# Side-chain changes in a minibinder against human Cadherin-10

The starting design is a 94-residue minibinder that sets its strands and adjoining loops against a cadherin domain of human Cadherin-10. All structures and binding outcomes here come from computer predictions of the interface, not from measurement.

Target sequence: PQNTIHLRVLESSPVGTAIGSVKATDADTGKNAEVEYRIIDGDGTDMFDIVTEKDTQEGIITVKKPLDYESRRLYTLKVEAENTHVDPRFYYLGPFKDTTIVKISIEDVDEPPVF

Starting binder: QRRRARGRRMLDLEFFDDDGRSVGVEERVPADATREEKEAVARRGYERYARENGLSEAPDTIELIAIDADEPDTYFVELRDANGNDLMDALLSN

Computed backbone of the complex, before any changes:
């Protein structure tokens, strides 16, 4: 799979839980450009957020709303990474955006024994 | 109080519709089966599902992707056609 990232998350995970990350490569430009991440499509756009981590230049995917295994087991997100500071001499190489598919499975939480 | 006996762990092969809901368990395979056995189960399950639903394409590739070291017996099942497109979302899980 070329640009698909697979993540899992427990249905009991609180809102705000980081479940994984994406990182765009910009080796073609030869520079460490700043990158911004967005979720631009998918059936999970209401359930997950992405936050750009400045130090690592990663997009951190977090839980936005409570998850329910019985309601939905799989989500797909389309994540766009965009370089925010491109040297004008290289504009002709554009566009300086790329996308990644993220598939997220919701994991059931087994009930503990009742005593 | 009834306690669950420890037995051989089985993984369920499930396919998912466009709403992310399971269409049911198509196959089961022991968790300790080889990767090749698990891949064969996934291929067999998909081919049966496709036949029952009027789909004519066989998968070109099947890949098992384990993504959780804490639960290593859960896999995304990637079923792709000859062009590399996803045929159907699937999991192999406990």

The binder's Phe76 lies against target His6, Leu74, Lys103, Ile104 and Ser105. Nearby, binder Glu78, Asp86 and Asp89 form salt bridges with target Lys103. On one flank, binder Ile67 and Asp68 meet target Arg8. On the other, binder Glu14, Phe16, Asp19 and Gly20 engage the target's stretch from Arg72 to Leu74.

## Round 1: I67V and R80Y

The binder's loop residue Ile67 rests against target Arg8, while Arg80, in strand 4, only grazes target Thr4. On this prediction, I67V with R80Y would make binding stronger, and both are carried forward.

Val67 touches target Arg8 and Glu107, and Tyr80 stays peripheral. Binder Asp89 and Ser93 gain hydrogen bonds to target Thr76 and Arg73, respectively. The gain may reflect a small resettling of the interface, and neither change can be credited alone.

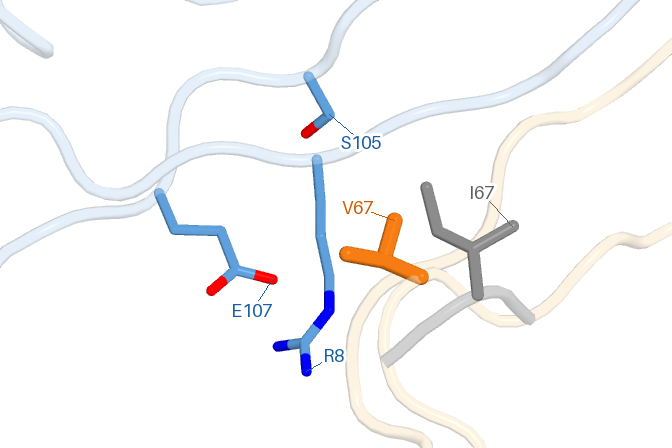
I67V near target Arg8, Ser105 and Glu107, with the old binder laid onto the new pose, the old side chain gray, the new one orange and target residues blue. These views use one predicted model apiece and draw its polar contacts as dashes; the discussion ignores those that don't recur across predictions.

## Round 2: D89E

Binder Asp89, in strand 5, touches target Leu74, hydrogen-bonds to Thr76 and forms a salt bridge with Lys103. Introducing D89E is predicted to lower binding to the target.

The variant cannot be placed reliably. Glutamate keeps the charge but adds a methylene, which may put the carboxylate out of register with its partners.

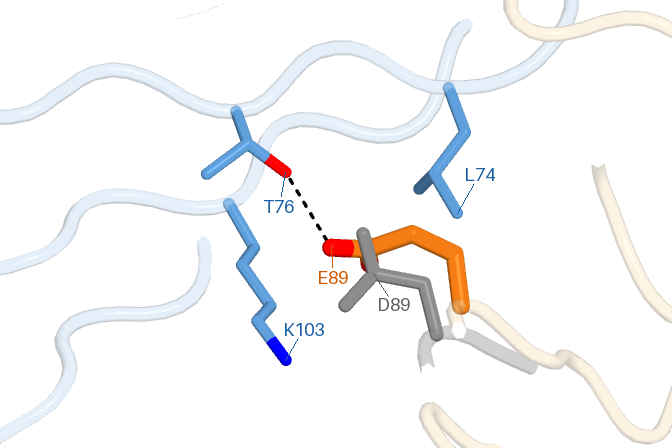
D89E with target Leu74, Thr76 and Lys103.

## Round 3: D89S

Serine now replaces the same binder aspartate beside target Leu74, Thr76 and Lys103. Swapping in D89S is expected to leave a far weaker binder.

Its placement is again uncertain. Serine is short and neutral and cannot form the salt bridge, so both charge and reach probably matter here.

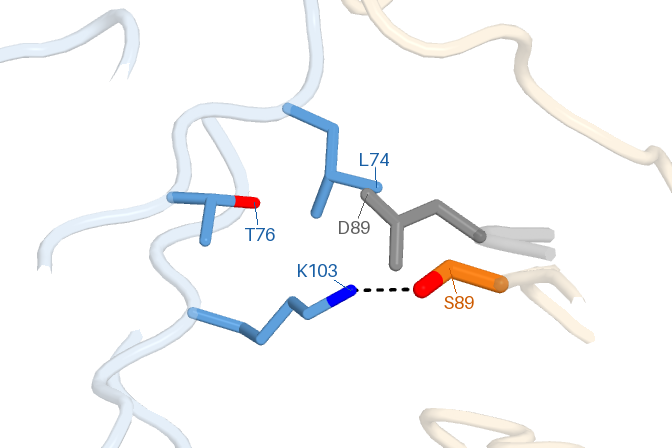
D89S with target Leu74, Thr76 and Lys103.

## Round 4: I65N and L91I

Binder Ile65, in strand 3, lies against target His6, and Leu91, in strand 5, against target Arg73. In the model, the I65N/L91I variant seems to bind less strongly than the best design so far.

No dependable arrangement emerges. One change makes a hydrophobic contact polar and the other moves a branch closer to the backbone, but this round cannot separate their effects.

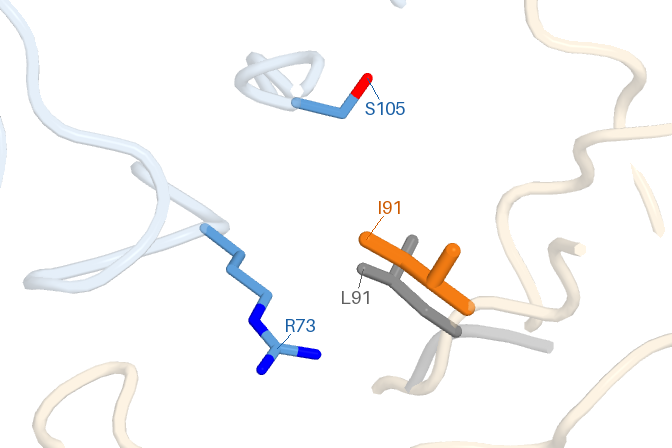
L91I with target Arg73 and Ser105.

## Round 5: D19E and F76N

The binder's loop residue Asp19 makes a backbone hydrogen bond to target Arg72. Phe76, in strand 4, contacts target His6, Leu74, Lys103, Ile104 and Ser105. If D19E and F76N go ahead, the best design so far is predicted to remain much the better binder.

The variant's position on the target is unresolved. Losing the broad aromatic ring is the likelier cause, although D19E may contribute.

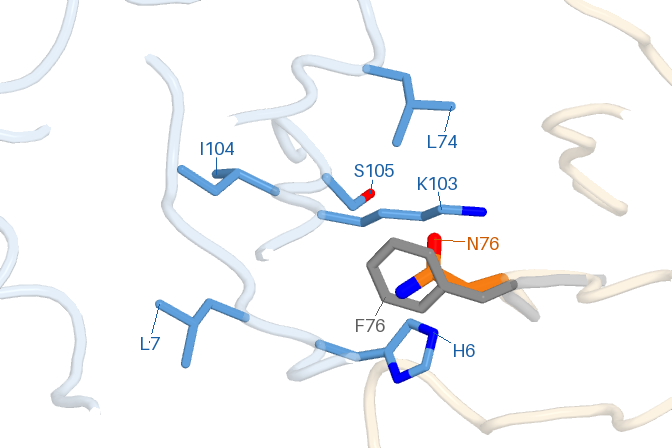
F76N overlaid on the earlier design's pose, with target His6, Leu74, Lys103 and Ser105.

## Round 6: F76E

Binder Phe76 changes alone, at its site among target His6, Leu74 and Lys103 to Ser105. Computed binding after F76E is far worse than that of the best design so far.

The model offers no trustworthy placement. Although target Lys103 is close, a carboxylate probably cannot replace the ring's nonpolar surface and is costly to shield from water.

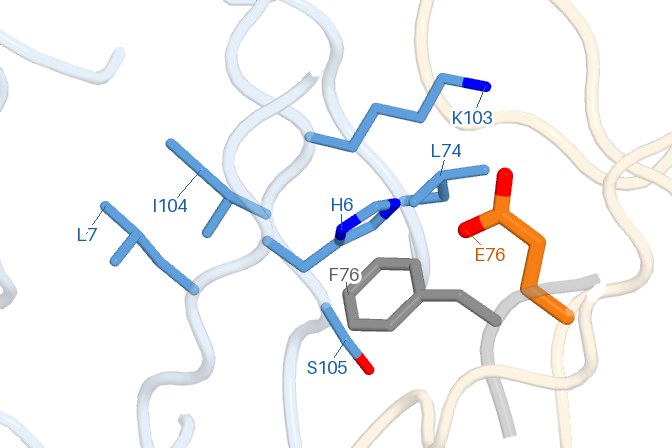
F76E overlaid on the earlier design's pose, with target His6, Leu74, Lys103 and Ser105.

## Round 7: I65Y

Tyrosine replaces binder Ile65, which contacts target His6. On this prediction, I65Y would make little difference to binding, and it is not kept.

Tyr65 also lies against target His6. Binder Glu63 gains contact with target Pro1, while binder Val67 loses target Glu107. The position appears to accommodate a ring without profiting from it.

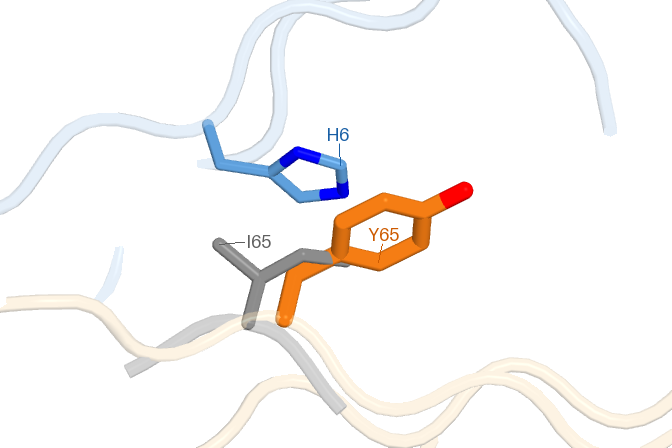
I65Y with target His6.

## Round 8: E78Q and D89N

Binder Glu78, in strand 4, hydrogen-bonds to target His6 and shares salt bridging of target Lys103 with binder Asp89. Introducing E78Q and D89N is expected to reduce binding.

The binding geometry becomes uncertain. The amides preserve size but remove two negative charges beside the lysine, a plausible cause that cannot be apportioned between them.

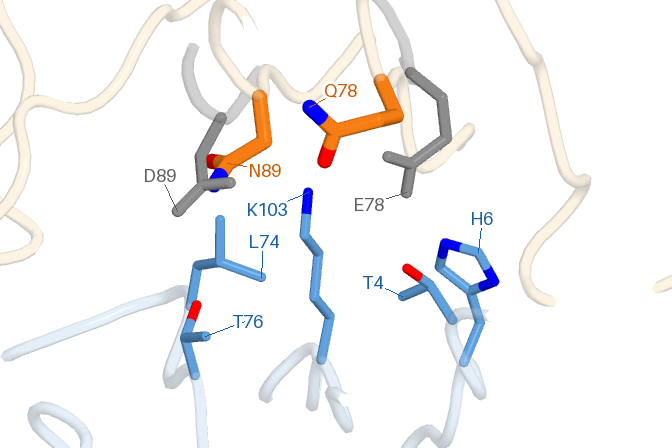
E78Q and D89N overlaid on the earlier design's pose, with target His6, Leu74, Thr76 and Lys103.

## Round 9: F16Y and G20Y

Binder Phe16, in strand 1, touches target Leu74, and the loop residue Gly20 makes a backbone hydrogen bond to target Arg72. Swapping in F16Y and G20Y is predicted to leave a roughly equal binder, and neither is retained.

Both contacts persist, and Tyr20 reaches target Gly42 and Asp43. However, binder Glu14 loses its salt bridge with target Arg73, and binder Asp19 its hydrogen bond to target Arg72. Gains and losses may cancel.

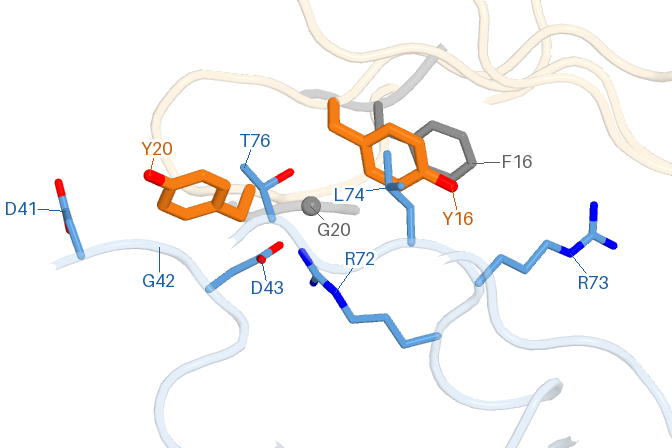
F16Y and G20Y with target Gly42, Asp43, Arg72 and Leu74.

## Round 10: I65N and D86N

Binder Ile65 contacts target His6, and the loop residue Asp86 forms a salt bridge with target Lys103. The modelled I65N/D86N variant seems to bind more strongly than the best design so far, and takes its place.

Asn65 keeps the histidine contact, while Asn86 only brushes the lysine. Binder Asp73 gains a salt bridge with target Arg8, but binder Glu78 loses its own with target Lys103. These contacts do not explain the gain, and neither change is isolated.

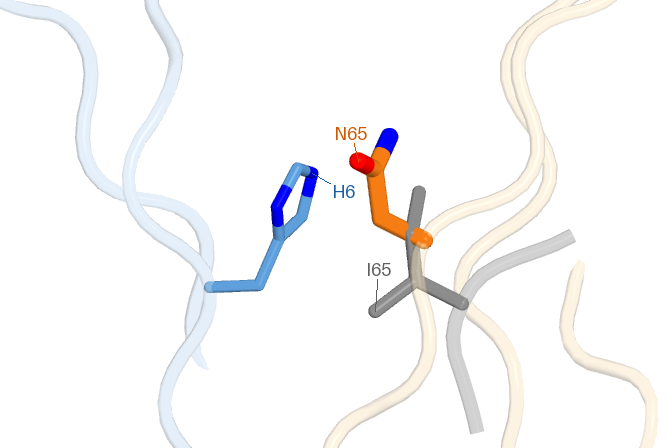
I65N with target His6.

## Round 11: L91I

Binder Leu91 now rests against target Ser105. If L91I goes ahead, the best design so far is expected to be the better binder by a wide margin.

The variant has no well-defined position on the target. The two residues are isomers, so shape is the likely issue: isoleucine's branch next to the backbone may fit poorly. This also points to L91I as the liability in round 4.

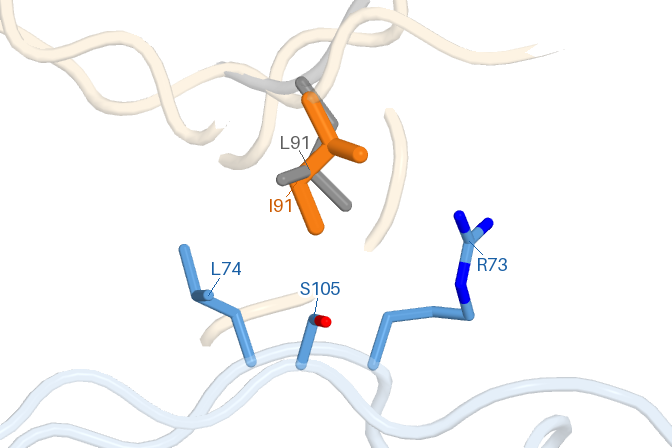
L91I overlaid on the earlier design's pose, with target Arg73, Leu74 and Ser105.

## Round 12: R21I and E78Q

The binder's loop residue Arg21 makes marginal contact with target Ser71. Binder Glu78 hydrogen-bonds to target His6 and lies against Lys103. Predicted binding after R21I and E78Q is much worse than that of the best design so far.

The complex is too uncertain for contacts to be read. E78Q also appears in round 8, which suggests that the carboxylate matters, but it is never tested alone.

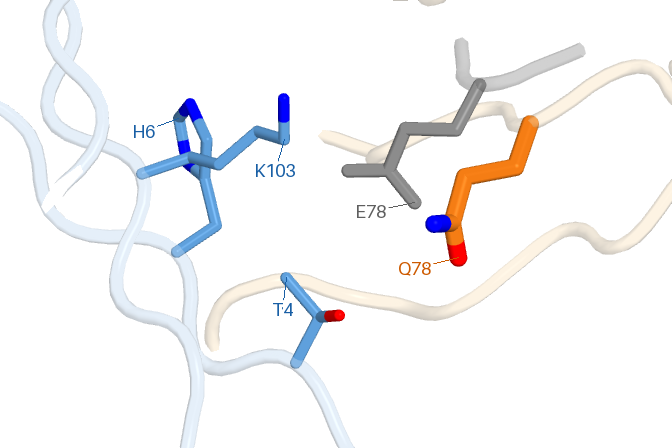
E78Q with target Thr4, His6 and Lys103.

## Round 13: T74Y

The binder's loop residue Thr74 scarcely reaches target Glu107. On this prediction, T74Y would strengthen binding, and it is carried forward.

Tyr74 lies against target Arg8 and hydrogen-bonds to Ser105. Binder Glu71 takes over salt bridging of that arginine from binder Asp68 and Asp73. Tyrosine probably suits the site because it offers both a flat face for the arginine and a hydroxyl for the serine.

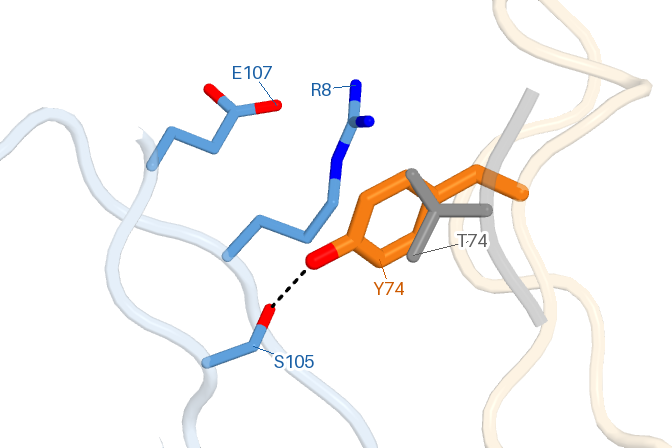
T74Y with target Arg8, Ser105 and Glu107.

## Round 14: G20E

Binder Gly20 now forms a hydrogen bond with target Arg73, backbone to backbone. Introducing G20E is predicted to weaken binding.

Glu20 touches target Leu74 and hydrogen-bonds to Thr76, but it sits near the like charge of target Asp43, and the backbone bond is gone. Since tyrosine is tolerated here in round 9, charge is a likelier problem than bulk.

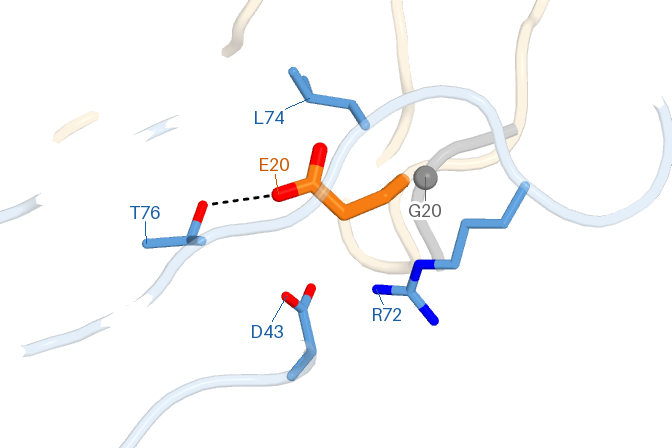
G20E with target Asp43, Arg72, Leu74 and Thr76.

## Round 15: V67L

Binder Val67 lies against target Leu7 and Arg8. Swapping in V67L is expected to give a stronger binder, and the change is kept.

Leu67 touches the same two residues, while binder Phe76 loses contact with target Ile104. Leucine may fit this surface more closely, but the contacts alone do not show why.

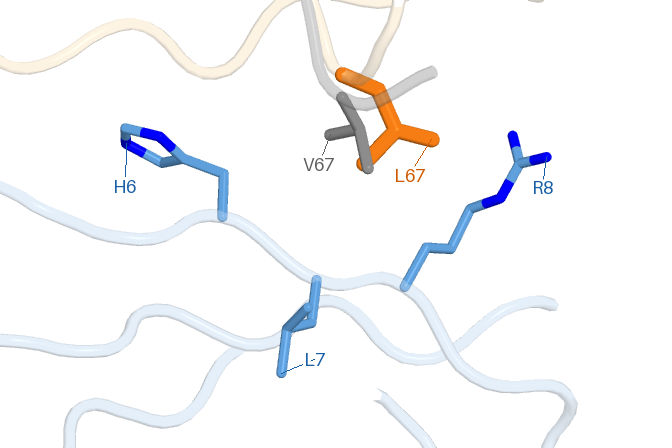
V67L with target His6, Leu7 and Arg8.

## Round 16: Y74R

Binder Tyr74 rests on target Arg8 and hydrogen-bonds to Ser105. In the model, the Y74R variant seems to bind far less strongly than the best design so far.

The binder's Arg74 forms a salt bridge with target Glu107 but brings a positive charge close to target Arg8. Binder Leu67 also loses its contacts with target Leu7 and Arg8. Repulsion and lost packing probably outweigh the new ion pair.

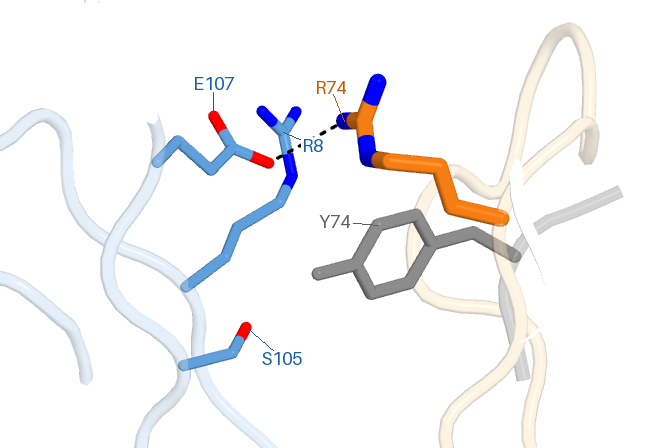
Y74R with target Arg8, Ser105 and Glu107.

## Round 17: T61I and D89L

Binder Thr61, in strand 3, just reaches target Pro1. Binder Asp89 contacts target Leu74 and forms a salt bridge with Lys103. If T61I and D89L go ahead, the best design so far is predicted to stay well ahead.

Ile61 makes no lasting contact. Leu89 touches both of the aspartate's partners but cannot pair with the lysine's charge, and binder Asn86 loses a hydrogen bond to that lysine. Given rounds 2 and 3, D89L is the likelier cause.

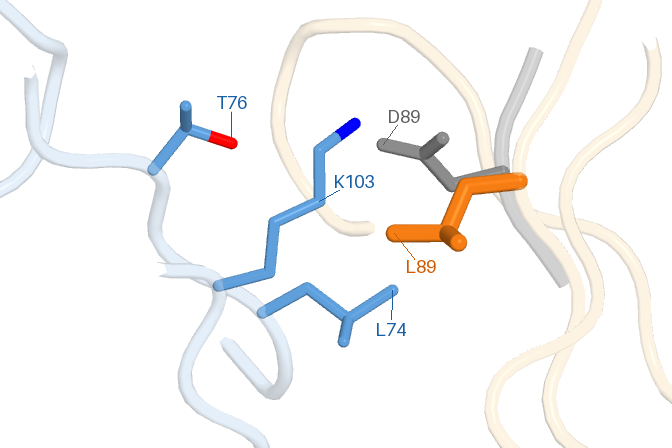
D89L with target Leu74, Thr76 and Lys103.

## Round 18: E71S and F76L

The binder's loop residue Glu71 forms a salt bridge with target Arg8, and binder Phe76 contacts target His6, Leu74, Lys103 and Ser105. Computed binding after E71S and F76L is far below that of the best design so far.

Binder Ser71 hydrogen-bonds to the arginine. Leu76 touches target Thr4, His6 and Lys103 but misses Leu74 and Ser105, and binder Asn65 and Glu78 lose target His6. Leucine probably covers too little of the site, although the lost salt bridge may also count.

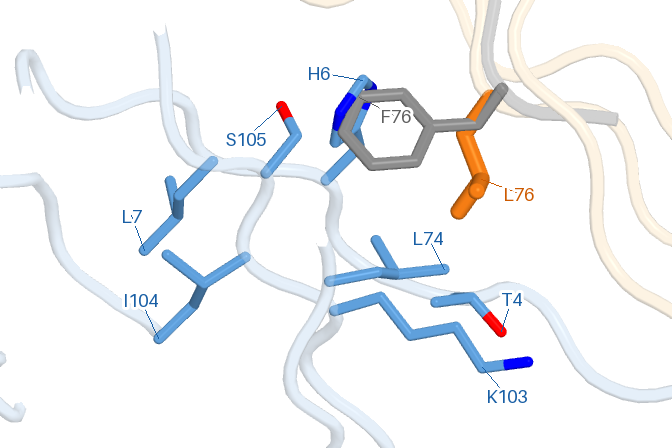
F76L with target Thr4, His6, Leu74, Lys103 and Ser105.

## The resulting design

The best design overall comes from round 15 and differs from the start by I65N, I67L, T74Y, R80Y and D86N. Its predicted binding is far stronger than the starting design's, and its interface is modelled with confidence.

Final binder: QRRRARGRRMLDLEFFDDDGRSVGVEERVPADATREEKEAVARRGYERYARENGLSEAPDTIELNALDADEPDYYFVELYDANGNNLMDALLSN

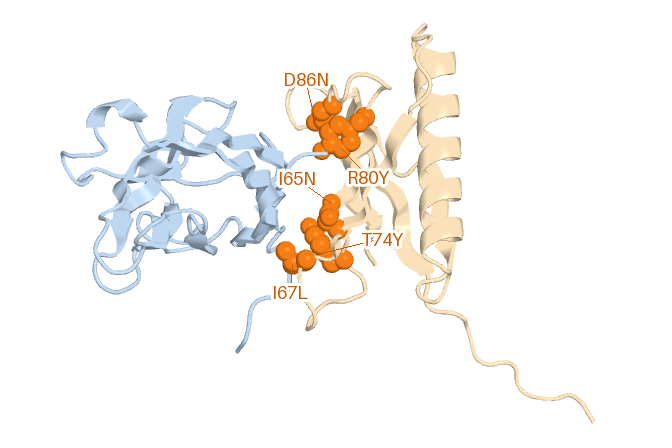
The whole final complex, with the target pale blue, the binder pale orange and side chains that differ from the start as orange spheres.

## What this target wants from a binder

The predictions favor an aromatic ring at binder position 76, spanning target His6, Leu74, Lys103 and Ser105. Beside it, they favor aspartate at 89, with the charge and length to meet target Lys103, and probably glutamate at 78 for target His6. Leucine is preferred to isoleucine at binder position 91.

Around target Arg8, they favor binder Leu67 and Tyr74 for packing, with the tyrosine also bonding to target Ser105 and binder Glu71 supplying a countercharge. On the other flank, the binder retains Glu14, Phe16 and the backbone hydrogen bonds of Asp19 and Gly20. Binder position 65 accepts varied side chains, and 86 need not be charged.

The predictions argue against shrinking or charging binder Phe76, lengthening or neutralizing binder Asp89, and placing like charges near target Arg8 or Asp43, even when the new side chain gains a polar contact.